Designing an antibody Fv against a gamma-glutamylcyclotransferase

The target, gamma-glutamylcyclotransferase from an Alphaproteobacteria bacterium: MPRARVTQQNRPAKLYFAYGSNMHMPSMRIRCPRARLLSTAMLSDWEFFINTQGYASIRPVDDQEVHGALWTIGPREEAALNLYEDIADQLYLRVTVNVISSRETYRDVLTYVATNRRPGRPRAGYMPLVHESAEQLDLPEGYRDFLRTWD

The starting Fv: VH: EVQLVESGGGLVQPGGSLRLSCAASGFTLDDYEMHWVRQAPGKGLEWVAYIRVDWDFMSYADSVKGRFTISADTSKNTAYLQMNSLRAEDTAVYYCAREGSYYDYDSGTLYYSGLDYWGQGTLVTVSS VL: DIQMTQSPSSLSASVGDRVTITCRASQSIINDLAWYQQKPGKAPKLLIYSASSLQSGVPSRFSGSRSGTDFTLTISSLQPEDFATYYCQQYLTIPVTFGQGTKVEIK

The site centres on target residues P33 to L38, where two arginines, R34 and R36, lie beside two leucines. At the start, VH E33 forms salt bridges with both arginines, and VH E99 with R36. CDR-H2 covers target P12 to L15 and T72 to P75, while VL meets target M25, R29, L37 and L38.

Numbering is sequential along each chain. Every structure and every effect on binding here is computed, not measured. Each variant is compared with the working design, the best so far.

Combining VH W55F with VL D32I, L92R and I94M renders the Fv much less potent in predicted binding. No reliable pose emerges, so we can only reason from the old contacts. VL D32I gives up a salt bridge to target R29, and VH W55F shrinks a ring lying against target P12, A13 and I73 to P75. Either could hurt.

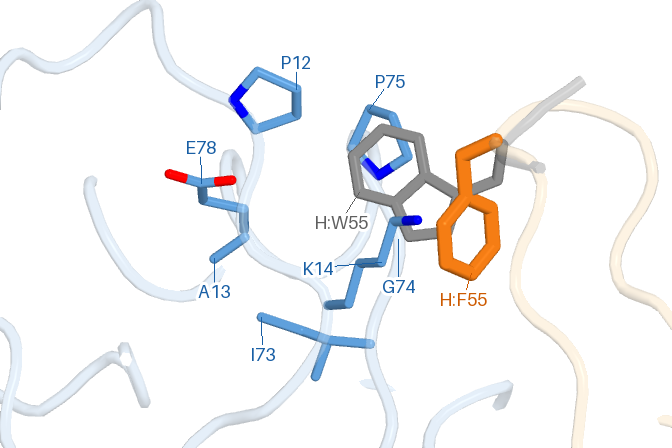
VH W55F near target P12 to K14 and I73 to P75, with the old side chain gray, the new one orange and target residues blue. Throughout, dashed lines are the polar contacts of just the one model drawn; the description keeps to bonds found in a majority of the models.

According to the model, VH Y50F and L110I with VL L92Y and V96T greatly decrease binding, again leaving the pose uncertain. All four original residues only graze the target, three of them at R36, so their contacts do not explain the loss.

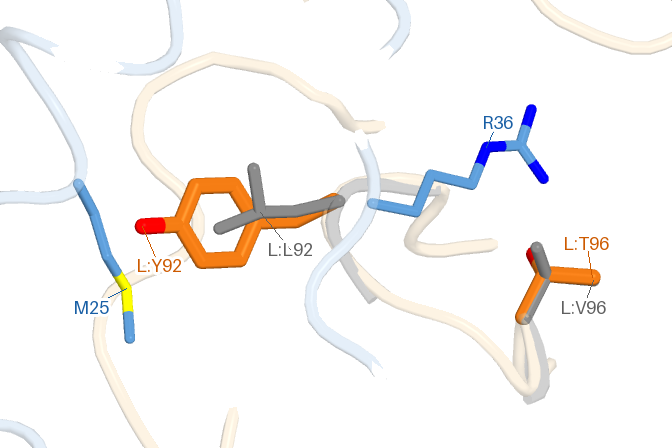
VL L92Y and V96T near target M25 and R36, laid onto the earlier design's pose.

VH H35Y, D56N and L110I plus VL T93I give a variant predicted to fall far below the working design, with no dependable pose. VH H35 sits by target R36 and VL T93 against target L37, so larger side chains might crowd this strand, though no single mutation can be blamed.

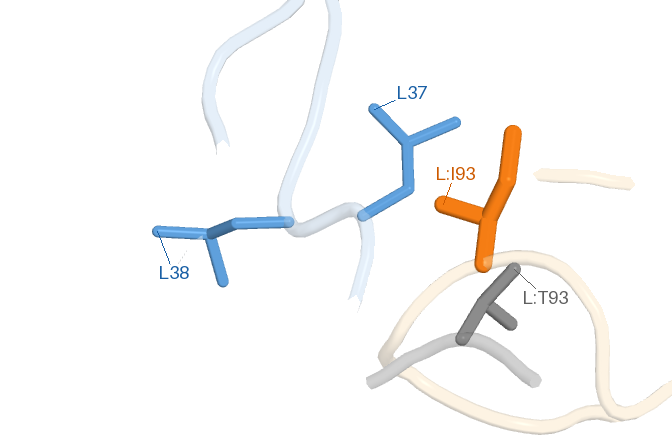
VL T93I beside target L37 and L38.

VH L110Y, in CDR-H3, strengthens predicted binding and is carried forward. Leucine brushes target P33 and R34, and tyrosine brushes only P33, while some packing elsewhere on target P33 and R29 disappears. Aromatic rings often sit well on proline, but these contacts do not account for the gain.

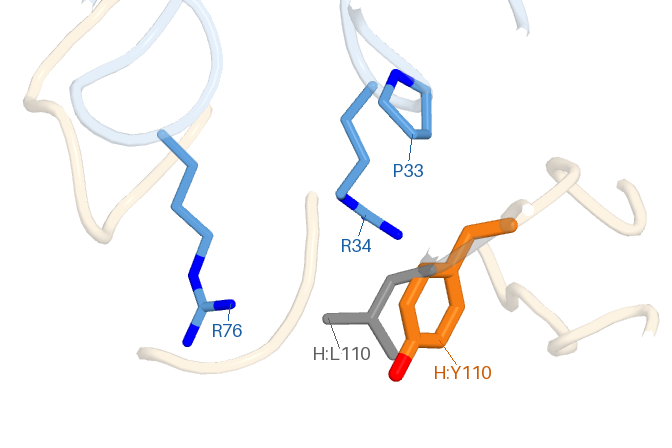
VH L110Y near target P33, R34 and R76.

VL I94G, in CDR-L3, makes the Fv a much more potent binder in the model and joins the working design. Glycine gives up isoleucine's packing on target R36 and L38 but keeps the backbone hydrogen bond to target L37. The pose shifts: VH W55 gains a backbone bond to target A13 and packing on T72, while VH D56 loses its bond to target K14. Removing the side chain probably lets the Fv settle better against the strand.

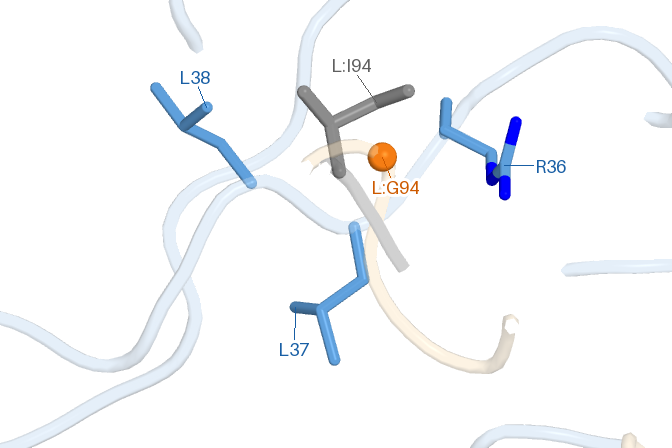
VL I94G beside target R36, L37 and L38.

In the model, VH S101Y with Y112W decreases binding. Serine has no stable contact by this stage, whereas tyrosine packs on target P33 and R34 and hydrogen-bonds to the P33 backbone. Tryptophan stays on target R36 but lacks VH Y112's bond to the R34 backbone. The pose moves, and VH W55 and F57 leave target A13, so the added bulk may cost more than it brings.

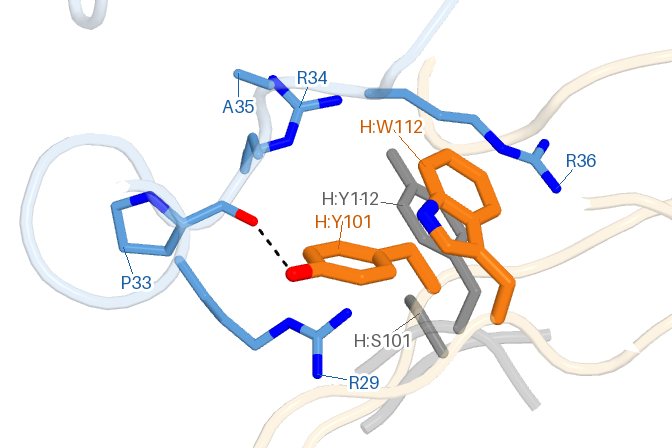
VH Y112W and S101Y near target R29 and P33 to R36.

VL V96I is predicted to place the Fv far below the working design. Valine just reaches target R36, and isoleucine makes no lasting contact. VL T93 gains hydrogen bonds to the target backbone, but VL Q27 loses target Q136 and D138, and VH K65 loses its salt bridge to target E104. One extra carbon may be enough to reposition CDR-L3 and disturb distant contacts.

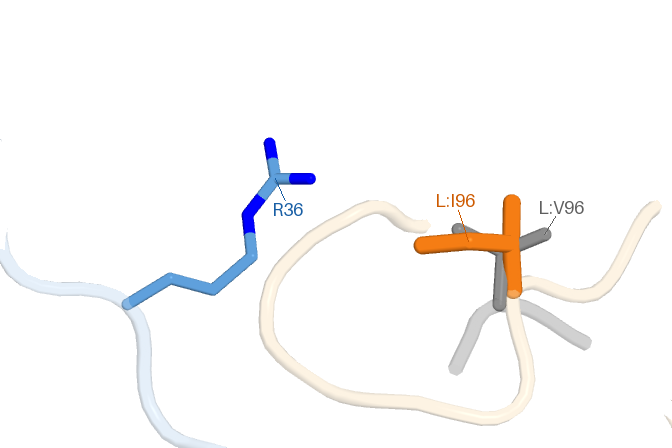
VL V96I near target R36.

VH D54E and T109I together strengthen modelled binding, and both are kept. Aspartate at 54 only skims target R11, while the longer glutamate forms a salt bridge with target R34. At 109, threonine's packing on target I30 gives way to light contact with R29 and I30. The salt bridge is the likelier source of the gain, although neither mutation is tested alone.

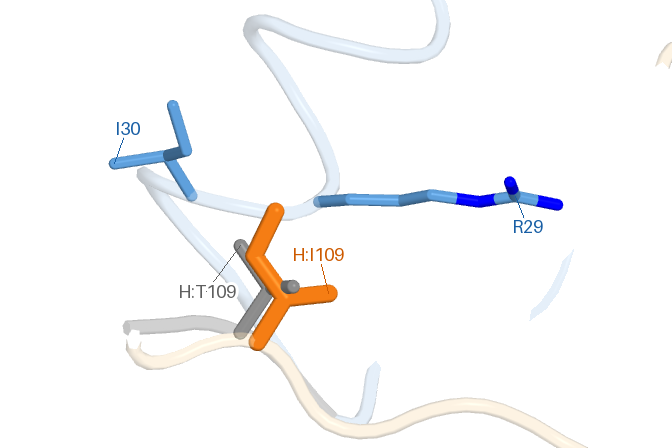
VH T109I beside target R29 and I30.

VH E54A and Y112L with VL L92G and G94A render the Fv far less potent in predicted binding, and no pose is trustworthy. The set removes the new salt bridge to target R34, an aromatic ring on R36 and VL L92's packing on target M25 and L37. It also puts a side chain back at VL 94. These effects cannot be separated.

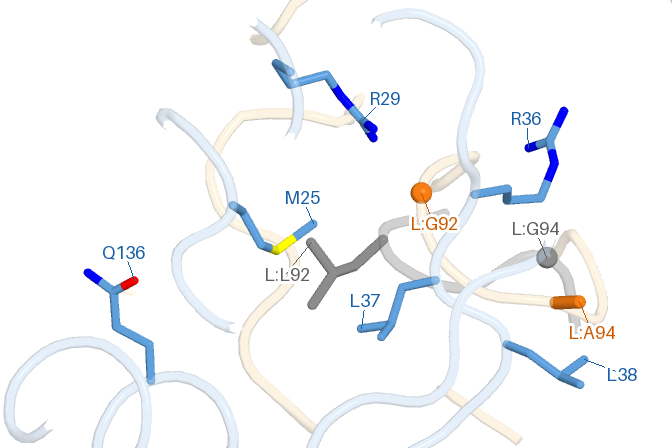
VL L92G and G94A near target M25, R29, R36 to L38 and Q136.

According to the model, VH E99H and Y110W with VL Y91W and G94D sharply decrease binding and leave the complex poorly defined. VH E99, VL Y91 and VL G94 all bond to target R36 or L37 in the working design. Taking an acid away from R36 while enlarging residues nearby plausibly disrupts this centre.

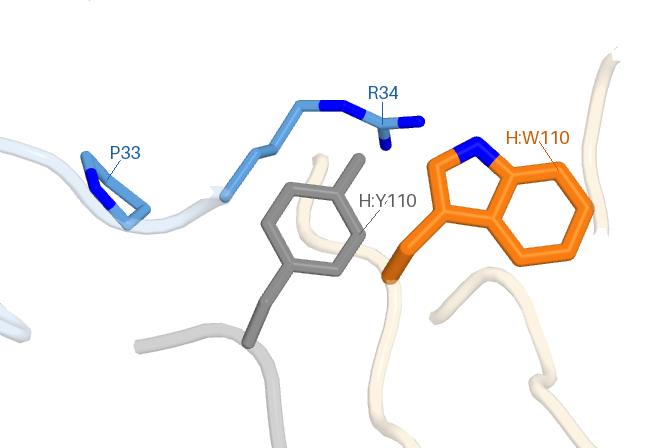
VH Y110W near target P33 and R34, laid onto the earlier design's pose.

VL G94A alone puts predicted binding far below that of the working design. Alanine merely brushes target L38, and the backbone bond to L37 is gone, as is VL T93's to target R36. Isoleucine could make the L37 bond in the starting pose, so the bond itself does not require glycine. More likely, the shifted pose leaves no room for a methyl group or needs glycine's backbone freedom.

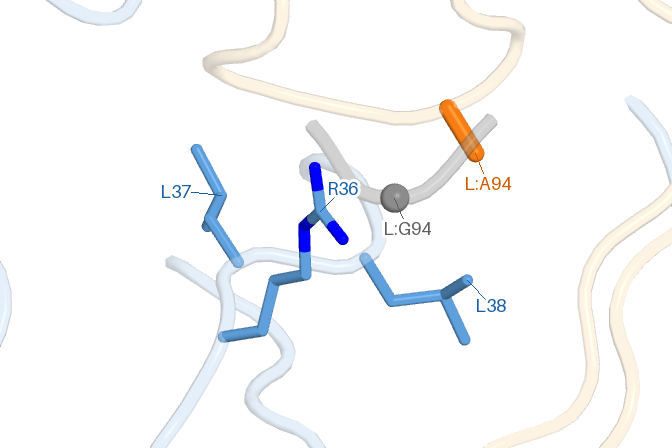
VL G94A beside target R36, L37 and L38.

VH T28D, E33D and S59T with VL I30L strengthen predicted binding, and all four are carried forward. VH T59 packs on target L38, which serine hardly reaches, and VH W55 regains its hold on target A13. VH D33 keeps the salt bridge to target R36, VL L30 still rests on target M25 and Q136, and VH 28 has no persistent contact either way. Better coverage of L38 may help, but the credit belongs to the group.

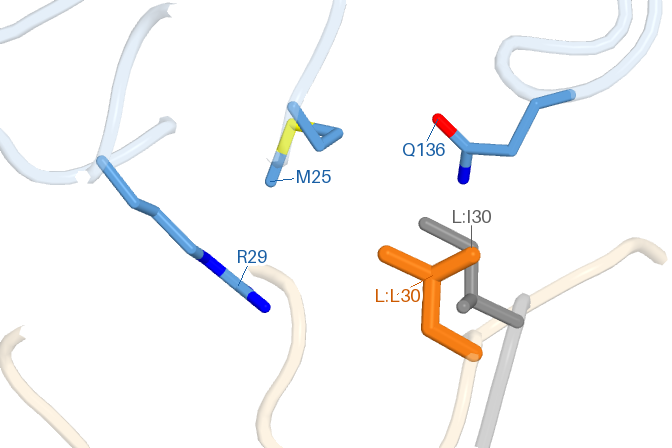
VL I30L near target M25, R29 and Q136.

VH W55R and Y110D with VL Q27S and D32W make the Fv much less potent in the model, with no credible pose. Two rings that pack on the target become charged, and arginine at 55 would bring positive charge near target R34. VL also loses the acid paired with target R29 and the glutamine reaching target Q136 and D138. Any of these could contribute.

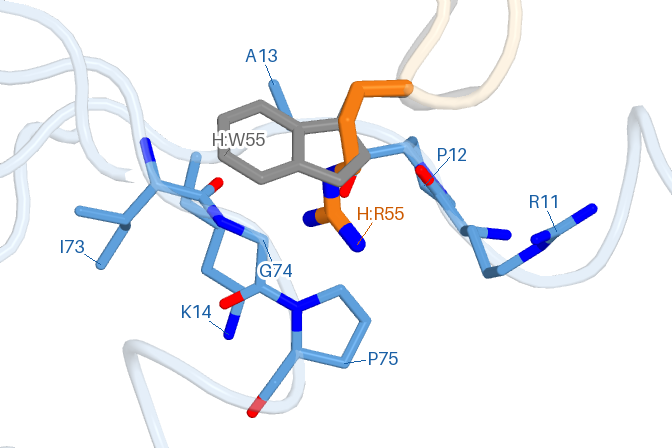
VH W55R near target R11 to K14 and I73 to P75, laid onto the earlier design's pose.

The model has VH D33L, Y103Q, Y110V and Y112L greatly decreasing binding. Leucine at 33 cannot form the salt bridge to target R36, and valine at 110 scarcely touches target P33, where tyrosine packs. VH L112 still lies on R36, and 103 has no stable contact before or after. VH W55 again loses target A13. The missing salt bridge is a reasonable suspect, though it is not isolated.

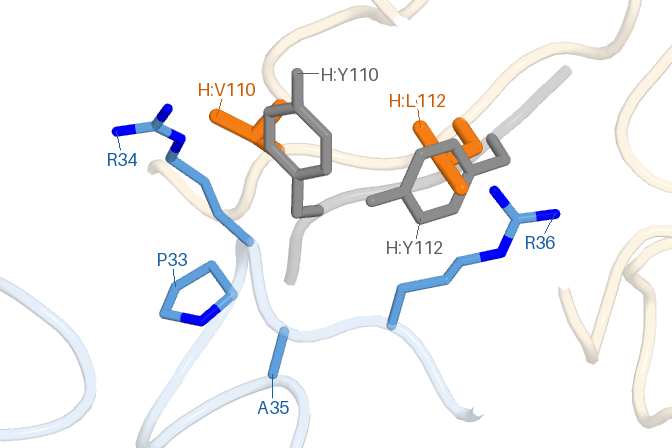
VH Y112L and Y110V near target P33 to R36.

The best design overall carries VH T28D, E33D, D54E, S59T, T109I and L110Y, with VL I30L and I94G. It is predicted to bind far better than the start, with a confidently modelled interface.

Its sequence: VH: EVQLVESGGGLVQPGGSLRLSCAASGFDLDDYDMHWVRQAPGKGLEWVAYIRVEWDFMTYADSVKGRFTISADTSKNTAYLQMNSLRAEDTAVYYCAREGSYYDYDSGIYYYSGLDYWGQGTLVTVSS VL: DIQMTQSPSSLSASVGDRVTITCRASQSILNDLAWYQQKPGKAPKLLIYSASSLQSGVPSRFSGSRSGTDFTLTISSLQPEDFATYYCQQYLTGPVTFGQGTKVEIK

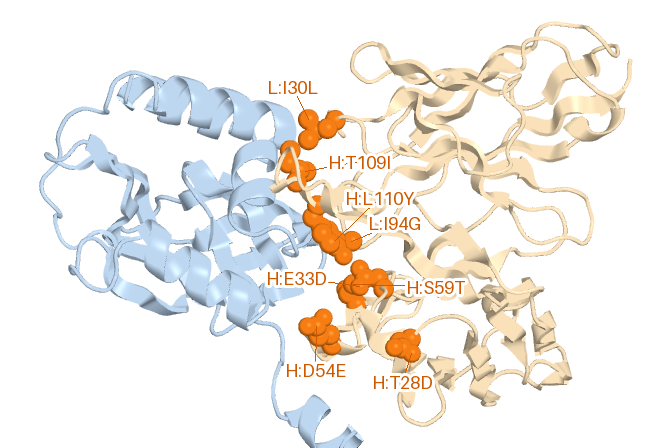
The whole final complex, with the target pale blue, the Fv pale orange and side chains that differ from the start as orange spheres.

The predictions favor a binder that answers this target's arginines with acids: VH D33 and E99 for R36, VH E54 for R34 and VL D32 for R29. They favor CDR-L3 lying against target R36 to L38 through backbone hydrogen bonds, with glycine at VL 94 and valine at VL 96. Around this centre, the best model has aromatic rings at VH 55 and 57 on target A13 and T72, at VH 110 on P33 and at VH 112 on R36. Aliphatic packing comes from VL L30 and L92 on target M25, and from VH T59 on L38.

Avoid added bulk at VL 94 or 96, where the single mutations give the clearest warnings. Evidence from combined mutations also argues against removing the acids, replacing VH W55, or enlarging VH 101 and 112 together.